# Mutations at the interface between a minibinder and a carboxypeptidase-like regulatory domain

An isoleucine on a β-strand of the target stood out in the binding site, because it offered its backbone to the binder's strand and its side chain to a binder helix. The target was a carboxypeptidase-like regulatory domain-containing protein from Streptomycetaceae, and the starting design was a 63-residue minibinder. All structures and effects on binding were computed, not measured.

Target sequence: MHVNPPKHWGKYAGTVLGADDAGGTAPLAGATVRLDAKTSSHTLTTAEDGTFALWLDARDAPLTVTVTKDGYQPATAKVKIEKGETTIGDFTLKKAP

Starting design: SPFLAAILETAREFLEMQGISPRDQRIILRRVAREVRRSGRTHYTVSEIRRIALRLIRALRAQ

This is the structural model for those sequences.
């Protein structure tokens, strides 16, 4: 079955990296990405290359995006989503003390 | 970084659609990468990336 997203939806595609103490970074798999919109919430898990993606109704934006992983400090961002648009985002999590 | 890679792939697709020579694509992509790194921004839309690439095409043609 081939499904096209509704006309008023937009795509959010993101990447999560984990930072080490020496300033290096690597993709962070298995991180939890919580996306809180005006009337809905979504929870995703990053792939082995650190990526995640979601199609959502742009009228429900902006999103408050919270990324967590055991051993890392959480990161958060407020993200606008526009209909018919793809937004590409980046998160880098610092290791917890 | 996967973020920069995604942005550069978006820009490359647009440059290919615009018929830009491989040599000029390499020049423009290096400039896109520089702008992205300098910006410190963590989010871009495809539309923004295309506008950056288009501006750089025009700048290259003006020289």
């Amino acid at each position: 079955m081939h499904v096209n997203p509704p006309k008023h939806w937009g795509k959010y595609a993101g990447t999560v990296l984990g930072a080490d103490d020496a300033g290096g970074t690597a993709p962070l798999a298995g991180a939890t990405v919580r996306l809180d919109a005006k009337t809905s919430s979504h929870t995703l898990t990053t792939a082995e290359d650190g990526t995640f993606a979601l199609w959502l109704d742009a009228r429900d934006a902006p999103l408050t995006v919270t990324v967590t992983k055991d051993g890392y400090q959480p990161a958060t961002a407020k993200v606008k989503i526009e209909k018919g648009e793809t937004t590409i985002g980046d998160f880098t999590l610092k290791k917890a003390p | 970084s996967p973020f920069l890679a995604a942005i550069l792939e978006t820009a490359r697709e647009f440059l290919e659609m615009q018929g830009i020579s491989p040599r000029d694509q390499r020049i423009i992509l290096r400039r896109v990468a520089r702008e992205v790194r300098r910006s410190g921004r963590t989010h871009y839309t495809v539309s923004e990336i295309r506008r950056i690439a288009l501006r750089l095409i025009r700048a290259l043609r003006a020289q």

In the starting model, binder Thr42, Tyr44 and Val46 formed backbone hydrogen bonds with target Asp90, Ile88 and Thr86, respectively. Binder His43 was hydrogen-bonded to target Tyr12, and binder Ser47 to target Glu85. From the binder's first helix, Pro2 rested on target Thr15 and Leu17, while Phe3 and Ala6 met target Ile88. Each trial mutated the running best binder and was compared with it.

1. Ser47His gave a far poorer predicted binder than the starting design. At the beginning of the binder's third helix, serine had held target Glu85 through side-chain and backbone hydrogen bonds. With histidine, the complex could not be modelled reliably. The bulky ring may have been unable to reproduce the close approach of a small hydroxyl.

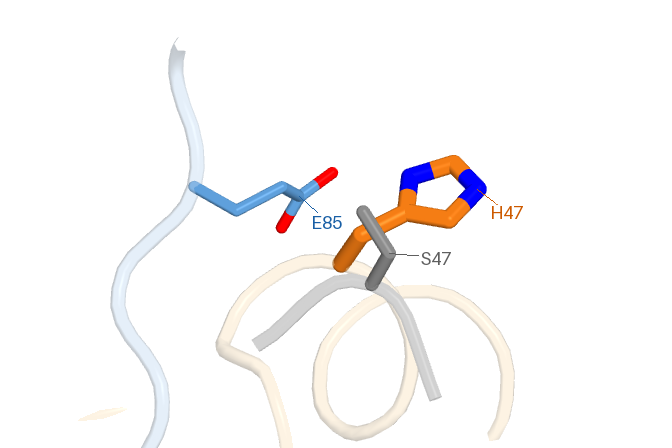
Ser47His beside target Glu85, with the old side chain in gray, the new one in orange and the target's residues in blue. In every panel, a dashed line is a polar contact in that particular model; a bond that most other predictions lack is treated as absent in the text.

2. His43Asn was predicted to be very harmful. On the binder's strand, histidine had combined its hydrogen bond to target Tyr12 with packing against Tyr12, Val79, Thr87 and Gly89. The mutant had no dependable placement on the target. Asparagine can also form hydrogen bonds, but probably lacked the reach and packing surface of the imidazole ring.

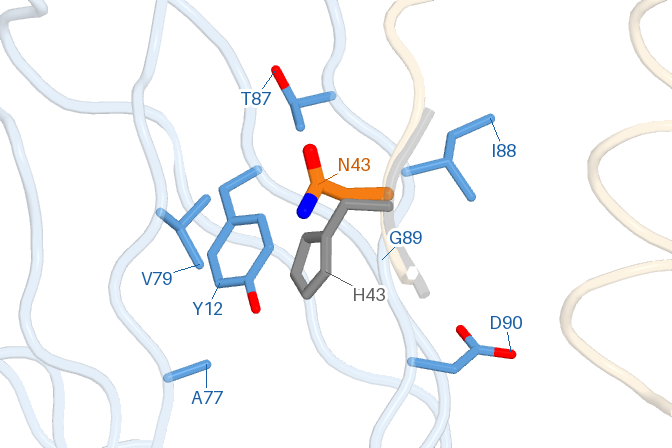
His43Asn among target residues including Tyr12, Val79, Thr87 and Gly89.

3. Leu4Ile and Ala6Met together scored above the starting design and became the running best. Both lay in the first helix, where position 4 made no lasting target contact before or after. Methionine, like alanine, touched target Ile88, while binder His43 lost contact with target Thr87. The longer nonpolar side chain plausibly covered Ile88 better, although neither mutation was tested alone.

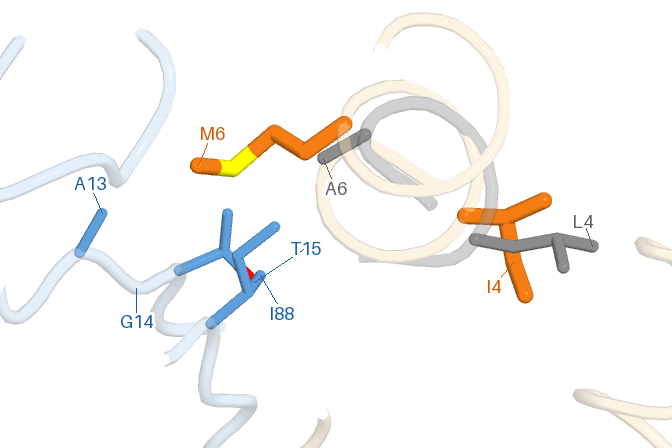
Ala6Met and Leu4Ile, shown with target Ala13, Gly14, Thr15 and Ile88.

4. With Thr42Ile, the design scored far below the running best. This loop position kept both its backbone hydrogen bond and its packing with target Asp90. Binder His43 even regained target Thr87, and binder Thr45 acquired a hydrogen bond to target Glu85. The contacts did not explain the loss, though a small polar residue may suit a loop beside an aspartate better.

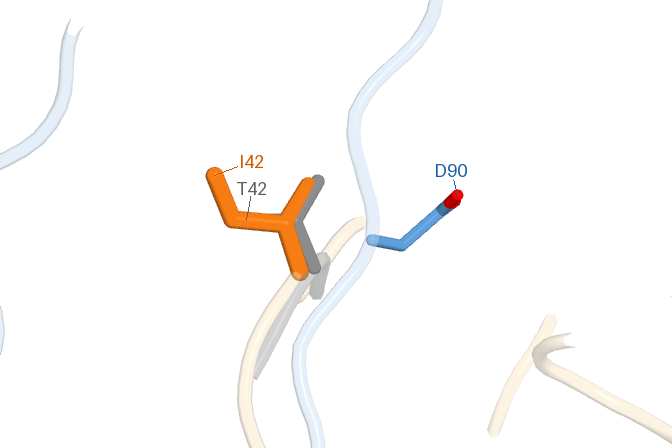
Thr42Ile next to target Asp90.

5. Combining Thr10Val with His43Phe produced a much poorer predicted binder. Binder Thr10, in the first helix, had only grazed target Ile88, whereas His43 had sat among target Tyr12, Val79, Gly89 and Phe91. No trustworthy complex emerged. Phenylalanine cannot supply the hydrogen bond to Tyr12, which made it the likelier cause, but the effects were not separated.

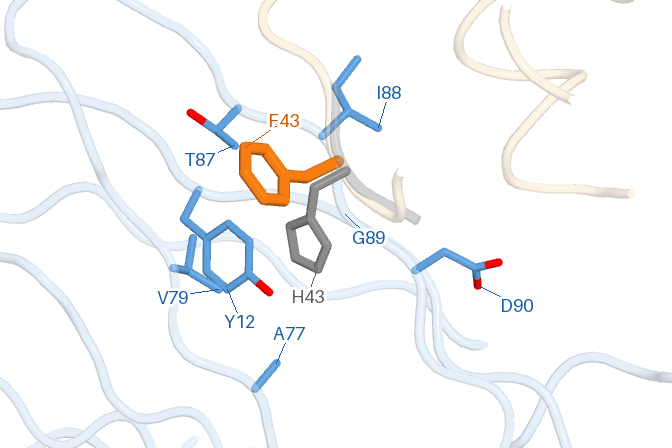
His43Phe with nearby target residues, including Tyr12, Val79 and Gly89.

6. The pair Tyr44Phe and Thr45Tyr was predicted to be harmful. On the binder's strand, position 44 retained its backbone bond to target Ile88, and the new tyrosine at 45 reached target Glu82 as well as Glu85 and Thr87. Binder Val46 added a backbone hydrogen bond to target Glu85 and contact with Ile88. A wider set of contacts thus did not ensure a better prediction.

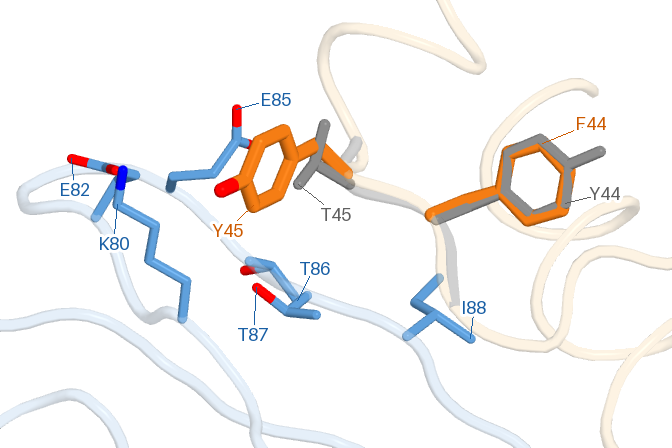
Thr45Tyr and Tyr44Phe opposite target Glu82, Glu85, Thr87 and Ile88.

7. Phe3Tyr with Ile49Phe scored far below the running best. Binder Phe3 had lain across target Ile88, Gly89 and Asp90, while Ile49, in the binder's third helix, had scarcely reached Ile88. The mutant could not be positioned with confidence. Either the added hydroxyl or the extra bulk at position 49 could have disturbed the fit.

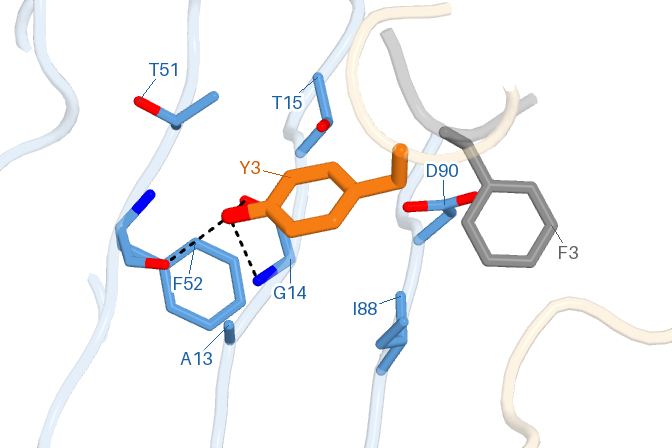
Phe3Tyr shown with target residues including Thr15, Thr51, Ile88 and Asp90.

8. Phe3Leu made a poorer predicted binder. Leucine still met target Ile88 and Asp90, and gained a backbone hydrogen bond to the latter, but no longer covered Gly89. Glycine leaves the strand's backbone exposed, and a flat aromatic ring probably lay on that surface better than a branched aliphatic chain.

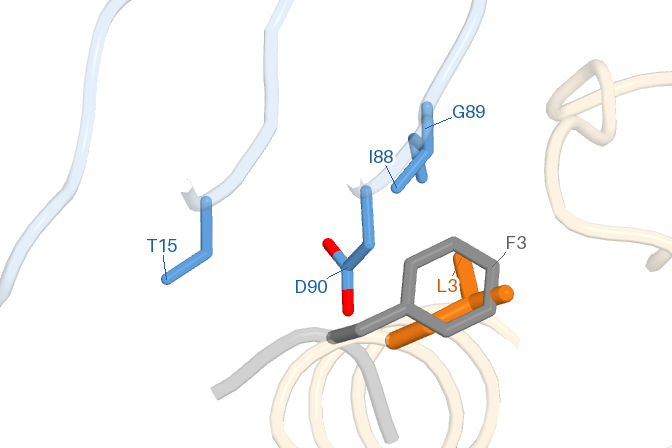
Phe3Leu against target Thr15, Ile88, Gly89 and Asp90.

9. Thr42Arg and Tyr44Phe were jointly predicted to be strongly harmful. Both positions kept their backbone bonds, and arginine added a salt bridge to target Asp90 and a hydrogen bond to Thr92. Binder His43, however, lost its contact with target Phe91. Exposed salt bridges often yield little once desolvation and lost flexibility are paid for, and this one may have come at the expense of the histidine's fit.

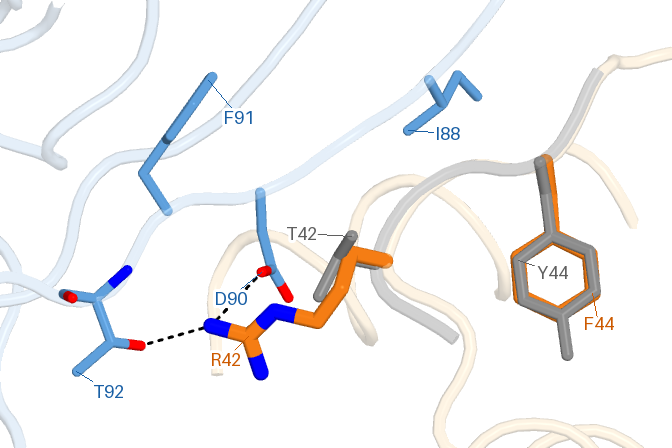
Thr42Arg and Tyr44Phe alongside target Ile88, Asp90, Phe91 and Thr92.

10. His43Tyr yielded a far poorer predicted binder. The histidine's contacts with target Tyr12, Val79, Gly89 and Phe91 gave way to an uncertain placement of the whole binder. Taken with asparagine and phenylalanine, this suggested that neither polarity nor aromaticity sufficed, and that the site favored a compact ring with a well-placed hydrogen-bonding atom.

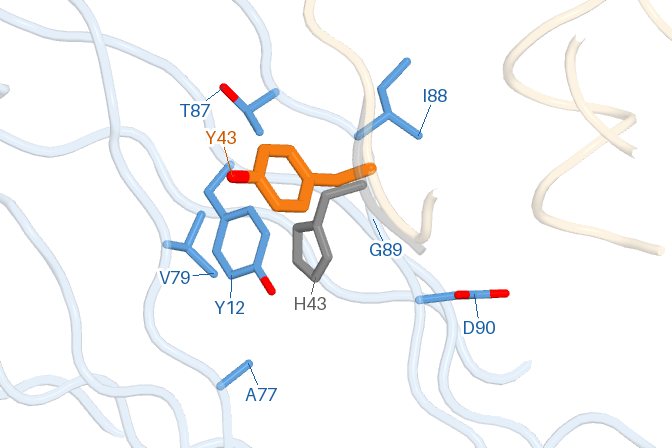
His43Tyr near target Tyr12, Ala77, Val79 and Gly89.

11. Met6Gln scored below the running best. Glutamine still reached target Ile88 from the first helix, and binder Thr45 gained a hydrogen bond to target Glu85. Since glutamine and methionine are similar in length, the likely difference was that a polar amide made a less suitable neighbor for isoleucine than a thioether did.

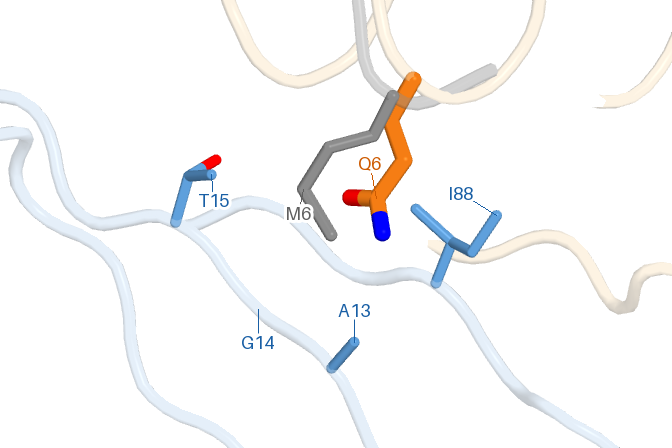
Met6Gln facing target Ala13, Gly14, Thr15 and Ile88.

12. The mutation Phe3Ile was predicted to be very harmful. Position 3 left target Ile88, Gly89 and Asp90 for Leu17, Ala26 and Pro27, and binder Ser47 lost its backbone hydrogen bond to target Glu85. The β-branched side chain apparently could not replace the ring, and the binder settled differently on the target.

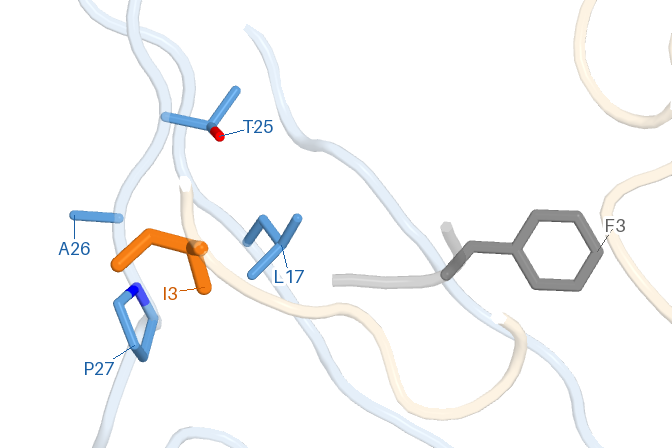
Phe3Ile with target Leu17, Thr25, Ala26 and Pro27, the old binder superimposed on the new pose.

13. Phe3Leu combined with Val46Ala scored far below the running best. Leucine made the same contacts as in trial 8. Alanine, in the binder's third helix, kept the backbone bond to target Thr86 but lost valine's packing against it. The drop exceeded that of Phe3Leu alone, implying that valine's methyl groups contributed, at least in this background.

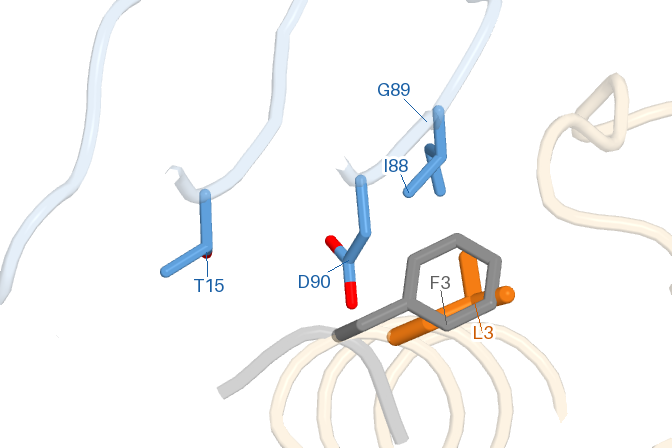
Phe3Leu from the double mutant, with target Thr15, Ile88, Gly89 and Asp90.

14. Tyr44Phe on its own gave a better predicted binder and was carried forward. The backbone bond to target Ile88 was unchanged, so the contacts offered no explanation; removing the hydroxyl may have suited the binder's own packing. The result pointed to Thr45Tyr and Thr42Arg as the harmful partners in trials 6 and 9.

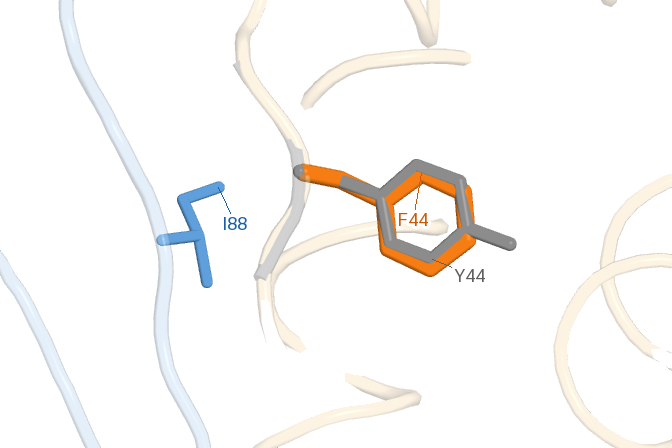
Tyr44Phe beside target Ile88.

15. Introduced alone, Phe3Tyr scored far below the new running best. Tyrosine covered the same target residues, Ile88, Gly89 and Asp90. Elsewhere, binder His43 exchanged target Phe91 for Thr87, and binder Thr45 gained contact with target Thr87 and a hydrogen bond to Glu85. The hydroxyl was perhaps poorly accommodated and shifted the interface, which could also account for trial 7.

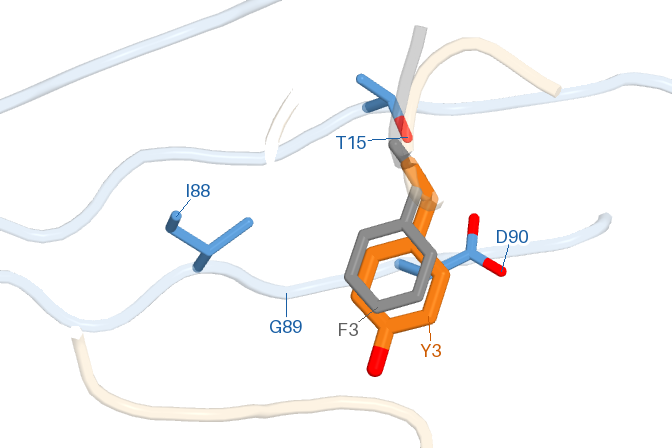
Phe3Tyr over target Thr15, Ile88, Gly89 and Asp90.

16. Thr10Ala was predicted to be helpful and joined the running best. Position 10 gave up its marginal contact with target Ile88, while binder Met6 gained packing against target Gly14. Alanine is smaller and favors helices more than threonine does, so it may have steadied the first helix or let it sit closer.

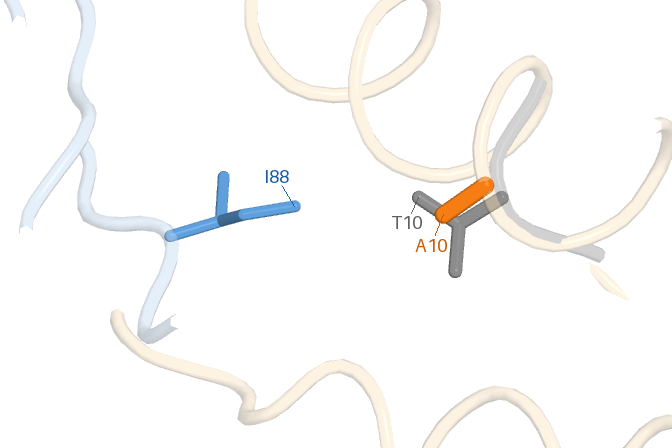
Thr10Ala near target Ile88.

17. Ile7Tyr together with Thr45Ala resulted in a poorer predicted binder. In the first helix, isoleucine had rested on target Ile88, whereas tyrosine merely brushed Ile88 and Asp90. Binder Pro2 parted from target Thr15 and Leu17, and binder Phe3 from Ile88. Alanine at 45 still touched target Glu85, and binder Val46 gained contact with Ile88. The larger ring may have lifted the helix, although neither mutation was isolated.

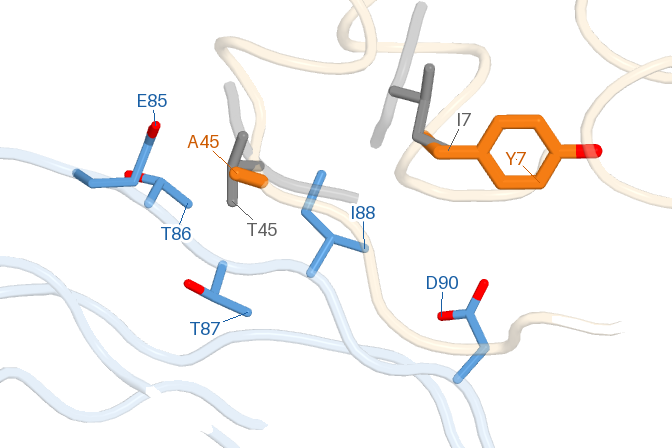
Thr45Ala and Ile7Tyr with target residues including Glu85, Ile88 and Asp90.

The best design overall came from trial 16 and carried Leu4Ile, Ala6Met, Thr10Ala and Tyr44Phe. It was a far better predicted binder than the starting design, and its interface was modelled with confidence.

Final design: SPFIAMILEAAREFLEMQGISPRDQRIILRRVAREVRRSGRTHFTVSEIRRIALRLIRALRAQ

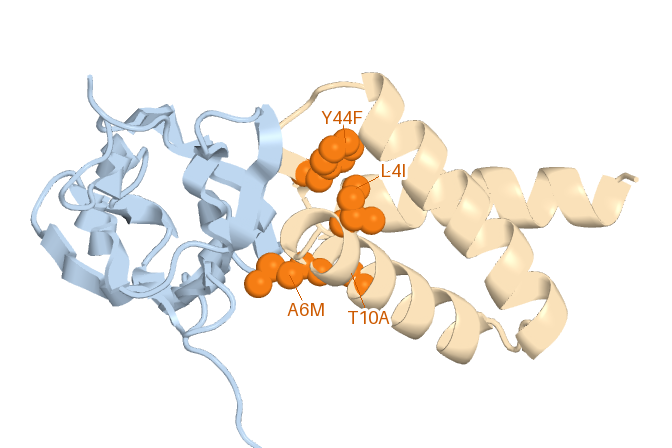
The final complex, with the target in pale blue, the binder in pale orange and the side chains that differ from the start as orange spheres.

For this target, the predictions favored a binder whose positions 42, 44 and 46 paired through the backbone with target Asp90, Ile88 and Thr86. Along that binder segment they preferred threonine at 42, histidine at 43 to bond with target Tyr12 and pack among Val79, Gly89 and Phe91, and phenylalanine at 44. Valine at 46 covered target Thr86, and a small hydrogen-bonding serine at 47 engaged target Glu85.

They also favored a nonpolar helical face around target Ile88. This comprised an unsubstituted phenyl ring at binder position 3, isoleucine at 7, and methionine at 6, which in the final model also reached target Gly14, Thr15 and Thr51. Binder Pro2 lay on target Thr15 and Leu17, and alanine was preferred at 10. The changes to avoid, by these predictions, were replacing binder Phe3 or His43, putting a polar amide at 6, shortening Val46, and adding bulk at 42, 45 or 47. Extra hydrogen bonds or a salt bridge at the periphery did not compensate for such changes.